# Refining a nanobody against a PilZ domain protein, one mutation at a time

The target is a type IV pilus assembly PilZ domain protein from Candidatus Omnitrophota, and the binder is a nanobody (VHH), with each chain numbered sequentially from its first residue.

Target sequence: MPRIKTHVPIRYKKLHGGESSEGCGSLSKNISTGGIHFRTNEFISMASRLILEIDLPMLNKPIRAISKVAWIRKAGSSDDYEVGNQFLEISKKDKALLSEYVDSVSLYNNEGTTPTEKK

Starting nanobody sequence: QVQLVESGGGLVQAGDSLRLACAASGITSSIKTMGWFRQAPGKEREYIARILVRVGTAYYADSVKGRYTISRDNAKNTAYLQMNSLKPEDTANYYCAAAEGLVWSGSEGEYDYWGQGTQVTVSS

This is the structural model for those sequences.
């Protein structure tokens, strides 16, 4: 699965967290159709299940997935963490949108700057 | 392309239990979330509970937490709402809802399909 470097806004929260949780915001570092890598300022234990919102460019609504934390590591000497997530569940519609985005960025990278990244 | 039919409503006494069922038909393999809402006379529709059907994770509004249990039988494409220790203030029309996406919160705007409702009346 191609993994593209892209910085899109995301929100995440623990799958078994409280009903009223707003979630935490972050930016992705890379994305594939099977997973997402993002940076956060909090520790998230291995194998934690998250519900994610991923705010892809050109969409009016975020796509959503359930993921499992596959790996976590400290980011250098900072108090930040890098978190690798494997998607466990995503709707058919949202996966198609994600696949289209990943494909468009992959093709554009052979020609320079990505046209679909927000900001 | 998905139809929802609620059943199991009726008149009960305070303290009783009641189990509602919501049968889904049509192209149900696309459904990721099922939920229950209720609307009492003169009030806005209120979120009650939802279940993420594949993973089985359930969420509840504070007003019913500890008294209601949502579950699903995936083989029958049916969601259930077990309501225990019923109170007169639980009197409402209860609606089943379903979404093709994963629902982030209790917002009714996240649901794609709605049933016709089933009335629950709890007398004192």
């Amino acid at each position: 699965m191609p993994r593209i470097k892209t910085h899109v806004p995301i929100r995440y929260k623990k799958l078994h967290g409280g009903e009223s949780s707003e979630g935490c915001g972050s930016l992705s570092k890379n994305i594939s159709t099977g997973g997402i890598h993002f940076r956060t300022n909090e520790f998230i234990s291995m194998a934690s299940r998250l519900i994610l919102e991923i705010d892809l460019p050109m969409l009016n609504k975020p796509i959503r997935a359930i993921s499992k934390v596959a790996w976590i590591r400290k980011a250098g000497s900072s108090d930040d963490y890098e978190v690798g997530n494997q998607f466990l569940e995503i709707s058919k519609k949202d996966k198609a949108l994600l696949s289209e985005y990943v494909d468009s960025v992959s093709l554009y990278n052979n020609e320079g700057t990505t046209p679909t990244e927000k900001k | 392309q998905v139809q929802l039919v609620e059943s199991g409503g009726g008149l009960v006494q305070a303290g009783d239990s009641l189990r509602l069922a919501c049968a889904a038909s049509g192209i149900t393999s696309s459904i990721k979330t099922m939920g229950w809402f209720r609307q009492a006379p003169g009030k806005e529709r209120e979120y009650i509970a939802r279940i993420l059907v594949r993973v089985g994770t359930a969420y509840y509004a504070d007003s019913v937490k500890g008294r209601y249990t949502i579950s699903r039988d995936n083989a029958k494409n049916t969601a259930y709402l077990q309501m225990n220790s019923l109170k007169p203030e639980d009197t409402a029309n209860y609606y089943c809802a379903a979404a093709e996406g994963l629902v982030w919160s209790g917002s009714e705007g996240e649901y794609d399909y709605w049933g016709q409702g089933t009335q629950v009346t709890v007398s004192s």

Every structure and every outcome below is computed, not measured: a change in binding means a change in how favorably a structure prediction model rates the interface of that variant, and whether any of these designs really binds is unknown.

## Step 1: V55E

The first mutation replaces V55, in the nanobody's CDR2, with glutamate, and it is predicted to be neutral. The working design remains the starting nanobody. V55 packs against I66, on a strand of the target. E55 keeps that contact and adds L15, but its negative charge comes close to the target's E89, also negative. The extra packing and the repulsion between like charges may roughly cancel.

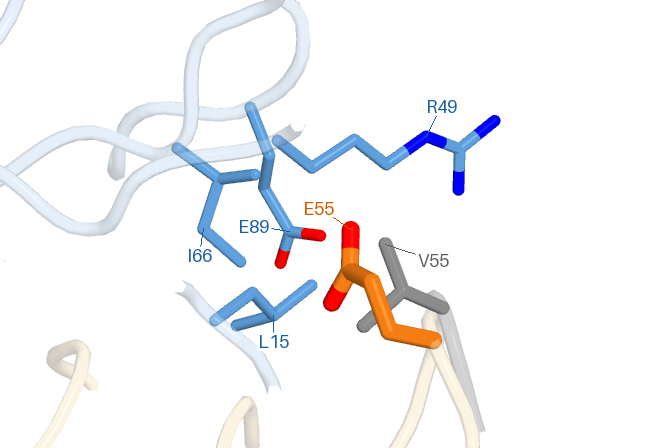
V55E, with the old side chain in gray, the new one in orange, and target residues including L15, I66 and E89 in blue. Each close-up shows one of several predicted models, with close polar atoms joined by dashes; only those that persist from model to model count as bonds in the text.

## Step 2: W104K

Here W104, in CDR3, becomes lysine, and the modelled interface deteriorates severely. The mutation is dropped. W104 lies across a broad stretch of the target, touching R11, Y12, K13, I51, L52, E53 and R64, while its backbone hydrogen-bonds to K13. With K104 the model finds no placement of the nanobody that can be trusted, so there are no new contacts to read. A likely reason is that lysine gives up the large aromatic surface and brings a positive charge near R11, K13 and R64.

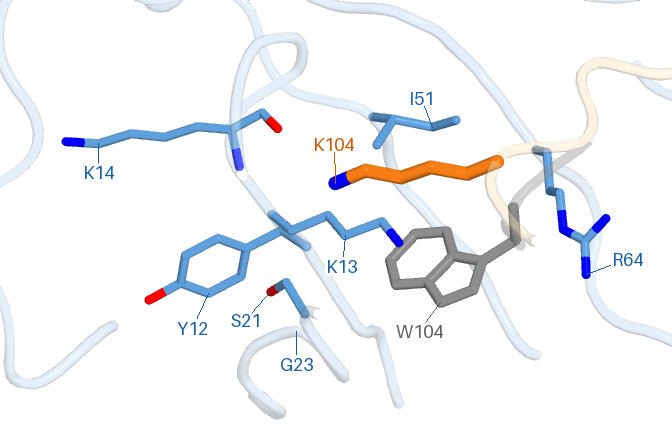
W104K, with the variant laid onto the earlier design's pose, near target residues including Y12, K13, I51 and R64.

## Step 3: W104I

The same tryptophan is now exchanged for isoleucine, which is predicted to be strongly deleterious. The working design stays unchanged. Isoleucine is hydrophobic and carries no charge, yet the model again reaches no dependable pose. Charge therefore cannot be the whole explanation for the failure of lysine. Both replacements lack the size and the aromatic ring of tryptophan, and that shared loss is the simpler inference.

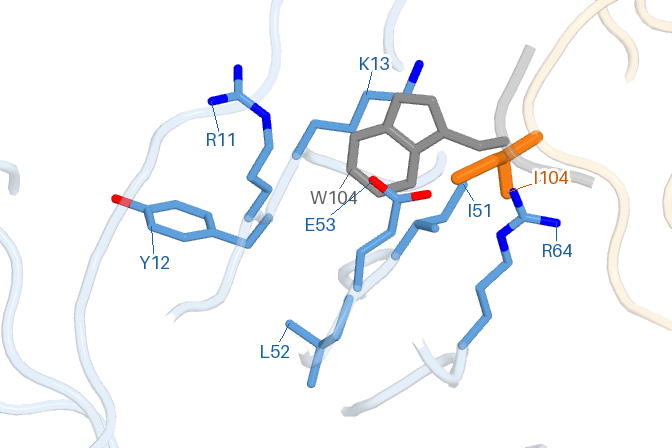
W104I, beside target residues including Y12, K13, I51, L52 and R64.

## Step 4: Y59F

Y59, in CDR2, loses its hydroxyl group by becoming phenylalanine, and the predicted effect is neutral. The mutation is not carried forward. The tyrosine side chain hydrogen-bonds to the backbone of L15 and packs on E19, both in a loop of the target. F59 keeps only a slight contact with L15, and elsewhere the salt bridge from the nanobody's R50 to E19 and the packing of V55 on I66 disappear. These losses would suggest a weaker interface, so the contacts do not explain the level result. At least in this model, the hydroxyl does not seem essential.

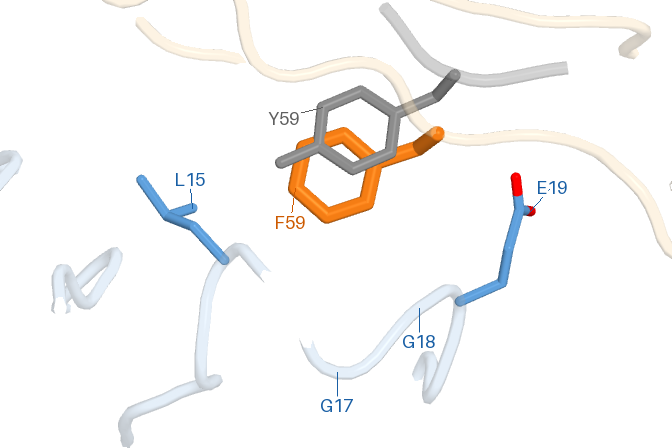
Y59F, with target residues L15, G17, G18 and E19.

## Step 5: Y59R

Arginine takes the place of Y59 in this step, and the mutation is expected to hurt binding badly. The working design is still the starting nanobody. On paper, a positive side chain might suit the negative E19 nearby. Instead, the model offers no pose firm enough to show where R59 goes. Since phenylalanine was tolerated here, the trouble probably lies in swapping an aromatic ring for a long, charged chain, not in losing the hydroxyl.

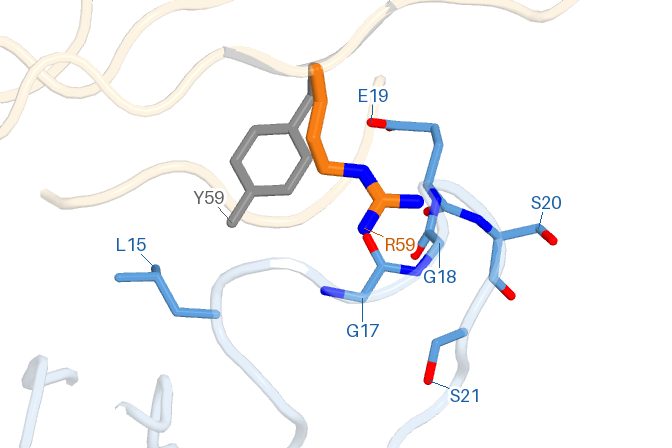
Y59R, with the variant laid onto the earlier design's pose, near target residues including L15, G18 and E19.

## Step 6: S30D

In CDR1, S30 becomes aspartate, and the modelled interface improves. S30D joins the working design. The serine makes no lasting contact with the target. D30 forms a salt bridge with K92, at a helix of the target, so a negative side chain now meets a positive one. The nanobody's R54 also gains a salt bridge with E89. The new attraction at K92 is a plausible source of the gain, though the change at R54 may contribute.

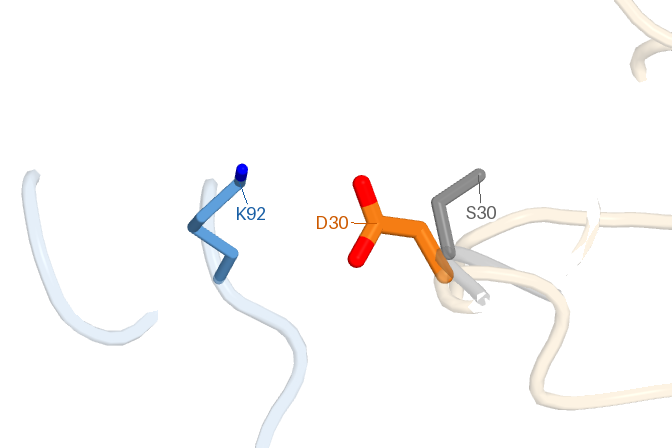
S30D, with target residue K92.

## Step 7: E110D

E110, in CDR3, is shortened to aspartate, and the prediction is neutral. The working design keeps its glutamate. E110 forms a salt bridge with R64, on a strand of the target, and D110 forms the same one. The two side chains carry the same negative charge and differ by a single carbon in length, which fits the lack of any real change.

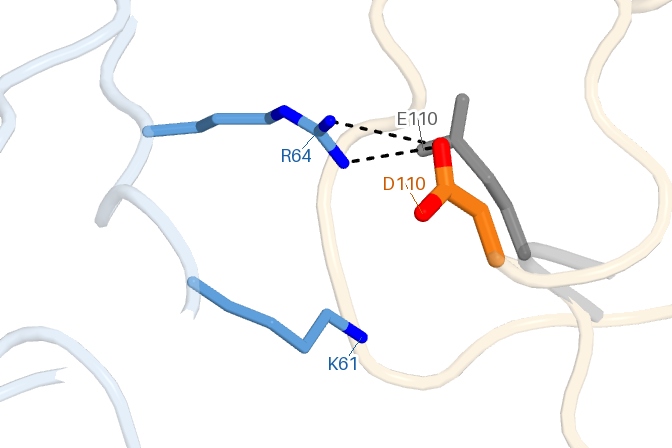
E110D, with target residues K61 and R64.

## Step 8: L102Y

L102, in CDR3, is replaced by tyrosine, and the modelled interface deteriorates. The mutation is left out. L102 packs on R64, A65, I66 and E89, and its backbone hydrogen-bonds to R64. Y102 keeps that backbone bond and adds a hydrogen bond to E89, but its packing shrinks to I66 and E89, and V55 no longer touches I66. The larger, more polar side chain probably suits this hydrophobic spot less well, and one new hydrogen bond does not make up for it.

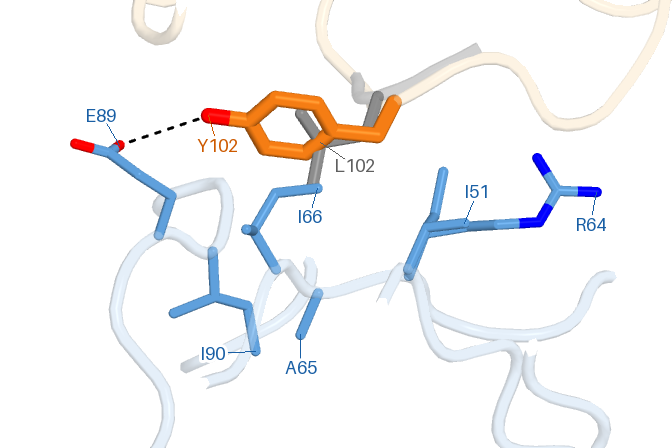
L102Y, with target residues including R64, A65, I66 and E89.

## Step 9: K32L

This step turns K32, in CDR1, into leucine, and it is predicted to be beneficial. K32L joins S30D in the working design. K32 pairs with E89 through a salt bridge and packs on S91. L32 holds on to S91 but cannot form the salt bridge. Counting contacts would point the other way, so the listed contacts do not account for the improvement. One possibility is that an uncharged side chain is easier to bury here than lysine.

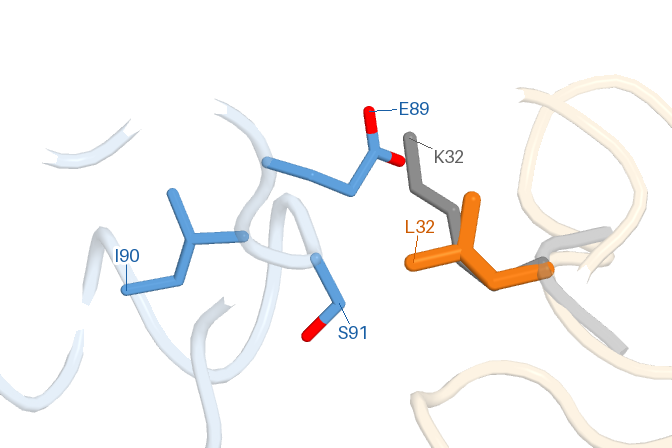
K32L, with target residues E89, I90 and S91.

## Step 10: W104Y

W104 is tested once more, this time as tyrosine, and the modelled interface deteriorates. Tryptophan stays. Y104 retains the backbone hydrogen bond to K13 and packs on K13, I51, L52, E53 and R64, but it no longer reaches R11 or Y12. The salt bridge between R54 and E89 is also lost. Tyrosine does less damage than lysine or isoleucine did, which fits the idea that an aromatic ring matters here and that the larger ring of tryptophan covers the surface better.

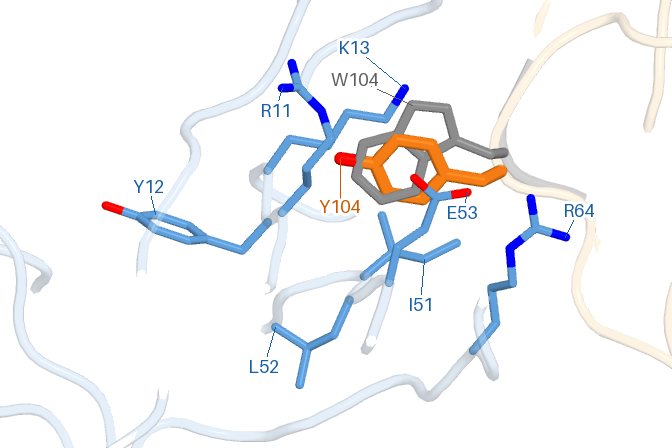
W104Y, with target residues including R11, Y12, K13, L52 and R64.

## Step 11: Y59R in the new background

Y59R returns, now alongside S30D and K32L, and it is again predicted to be strongly deleterious. The working design keeps Y59. This time the contacts can be read: R59 holds no steady contact with the target, so the hydrogen bond to the backbone of L15 and the packing on E19 are both gone. The nanobody's Y47, a framework residue, also lets go of E19. R50 moves away from K13, which removes a repulsion but evidently does not compensate. Arginine appears unsuited to this position in either background.

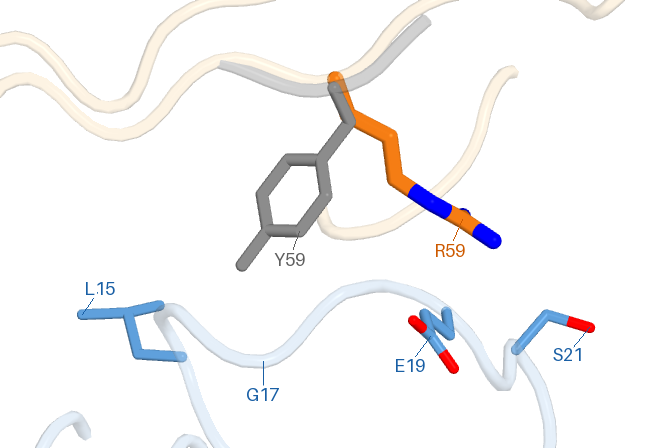
Y59R, with target residues L15, G17, E19 and S21.

## Step 12: S105D

S105, next to W104 in CDR3, becomes aspartate, and the modelled interface improves. S105D enters the working design, which now carries three mutations. The contacts offer no clear reason. Both S105 and D105 only graze E19, and the salt bridge between R54 and E89 is lost. An aspartate near a glutamate would, if anything, be expected to repel it, so the cause of this gain stays open.

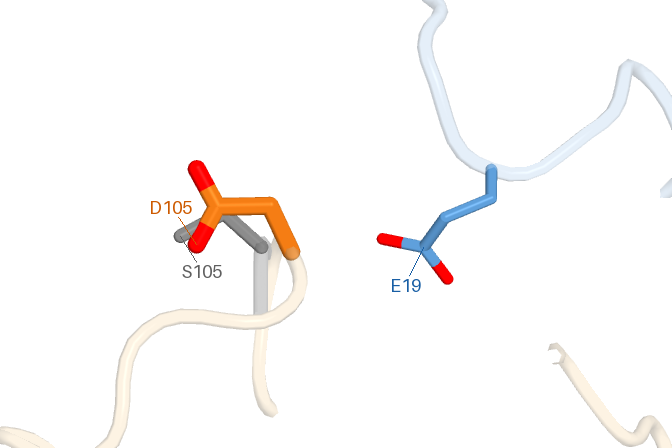
S105D, with target residue E19.

## Step 13: T57R

T57, in CDR2, is changed to arginine, and binding is predicted to suffer greatly. The mutation is rejected. T57 packs on L15 and H16. R57 hydrogen-bonds to the backbone of L15 and still packs on that residue, but loses H16. Around it, Y59 gives up its own hydrogen bond to L15, and Y47 separates from E19. New contacts appear from D30 to K92 and from E110 to K61, without rescuing the interface. The long side chain may be too large for this spot and disturb its neighbors.

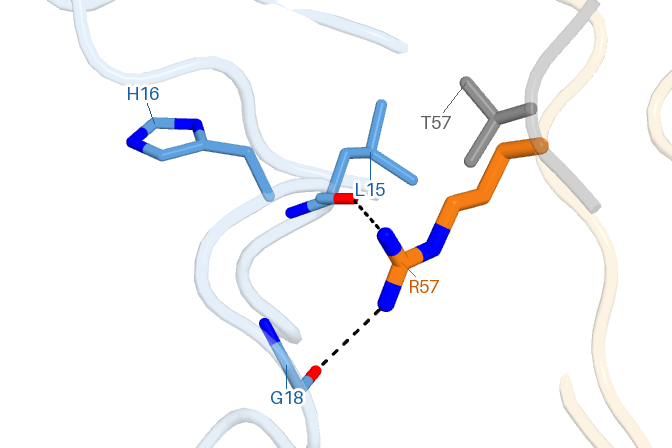
T57R, with target residues L15, H16 and G18.

## Step 14: Y59E

Glutamate is the next replacement for Y59, and it is expected to hurt. Tyrosine is retained. E59 forms a salt bridge with K13 but abandons L15, G18 and E19. Y47 and R50 lose their contacts with E19 as well, while D30 packs on K92 and the nanobody's L52 packs on the target's I66. A favorable charge pair is evidently not enough. Together with the arginine results, this suggests that position 59 favors an aromatic side chain over a charged one of either sign.

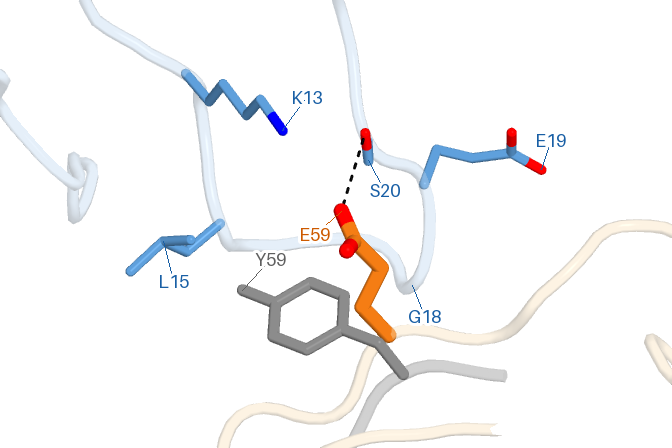
Y59E, with target residues including K13, L15, G18 and E19.

## Step 15: T57L

Leucine now replaces T57, and the modelled interface deteriorates. The working design keeps threonine. L57 packs on L15 but, like the arginine before it, loses H16. Y59 also drops its contact with G18, and the backbone hydrogen bond from G106 to E19 disappears. Leucine has no charge, so size is the more likely common problem, although it also lacks threonine's polar hydroxyl.

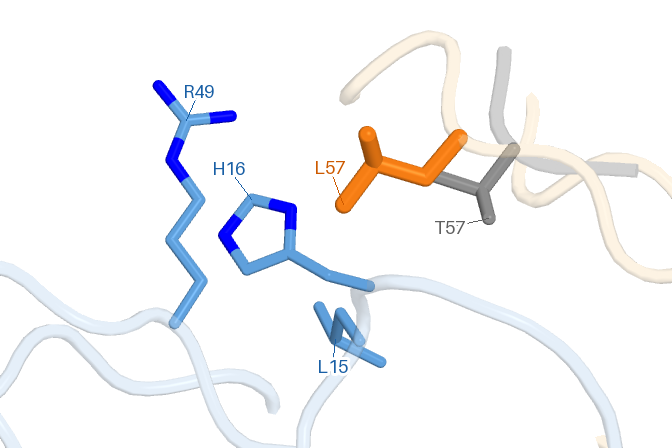
T57L, with target residues L15, H16 and R49.

## Step 16: L102W

L102 is enlarged to tryptophan, and the predicted effect is severely deleterious. Leucine remains. W102 preserves the backbone hydrogen bond to R64 and packs on R64, I66 and E89, but gives up A65. R54 regains its salt bridge with E89, while D30 loses the one with K92. As with tyrosine, the wider aromatic side chain seems too bulky here.

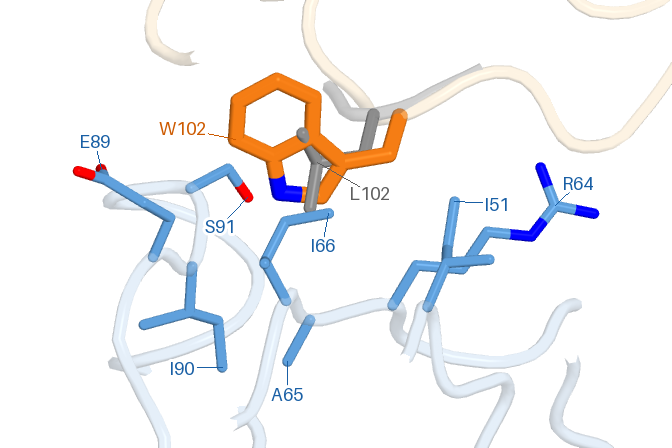
L102W, with target residues including R64, A65, I66 and E89.

## Step 17: V103I

V103, in CDR3, becomes isoleucine, and the prediction is neutral. The working design is unchanged. Valine makes only marginal contact with I51 and R64, and isoleucine does the same. Adding one carbon to a side chain at the edge of the contact would not be expected to matter much.

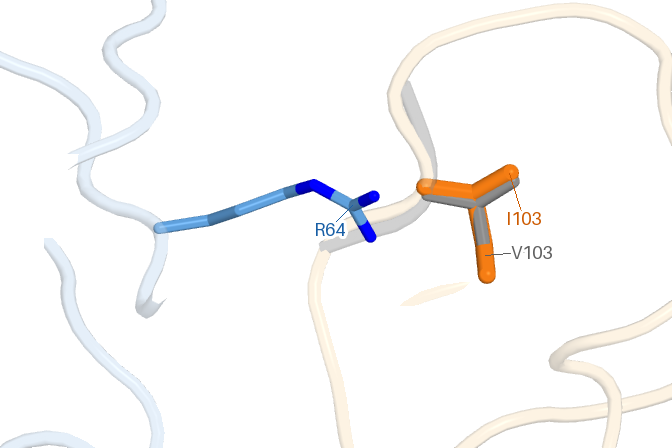
V103I, with target residue R64.

## The final design

The best design overall is the starting nanobody with S30D, K32L and S105D. Its modelled interface is far better than that of the start, and the model is confident in it.

Final nanobody sequence: QVQLVESGGGLVQAGDSLRLACAASGITSDILTMGWFRQAPGKEREYIARILVRVGTAYYADSVKGRYTISRDNAKNTAYLQMNSLKPEDTANYYCAAAEGLVWDGSEGEYDYWGQGTQVTVSS

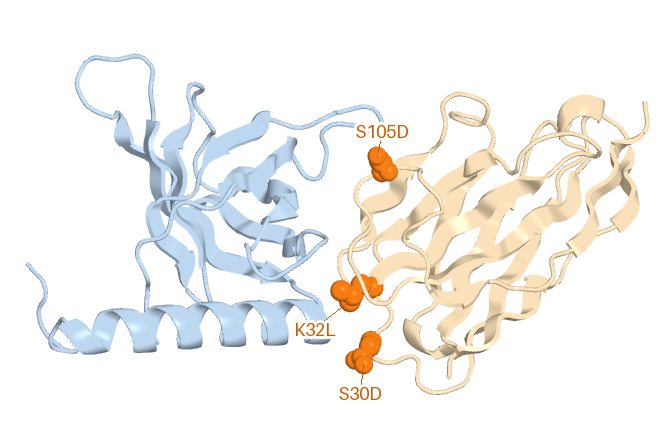
The whole final complex, with the target in pale blue, the binder in pale orange, and the side chains that differ from the start as orange spheres.

## What this target wants from a binder

The predictions favor a large aromatic anchor at position 104. Tryptophan spans the target from R11 to K13, I51 to E53, and R64; tyrosine is a weaker substitute, and lysine and isoleucine fail. Nearby, position 102 favors leucine, which fits against R64, A65 and I66, whereas tyrosine and tryptophan are too much of a change.

Facing the loop from L15 to E19, position 59 favors an aromatic ring. Phenylalanine is tolerated, but arginine and glutamate are not, even where a charge pair looks possible. Position 57 favors the small, polar threonine over arginine or leucine.

Charge helps where it meets its opposite without displacing a useful side chain. Aspartate at 30 can pair with K92, and either acid at 110 can pair with R64. Yet a salt bridge is no guarantee: at 32, leucine is preferred although lysine paired with E89. Aspartate at 105 is also favored, for reasons the contacts do not show. Positions 55 and 103 tolerated the one change tried at each.

What to avoid, then, is trading the tryptophan for something smaller, crowding positions 57 and 102, and placing charge at 59. R50 and Y47, which both meet E19 in the final model, were never mutated, so their importance remains untested.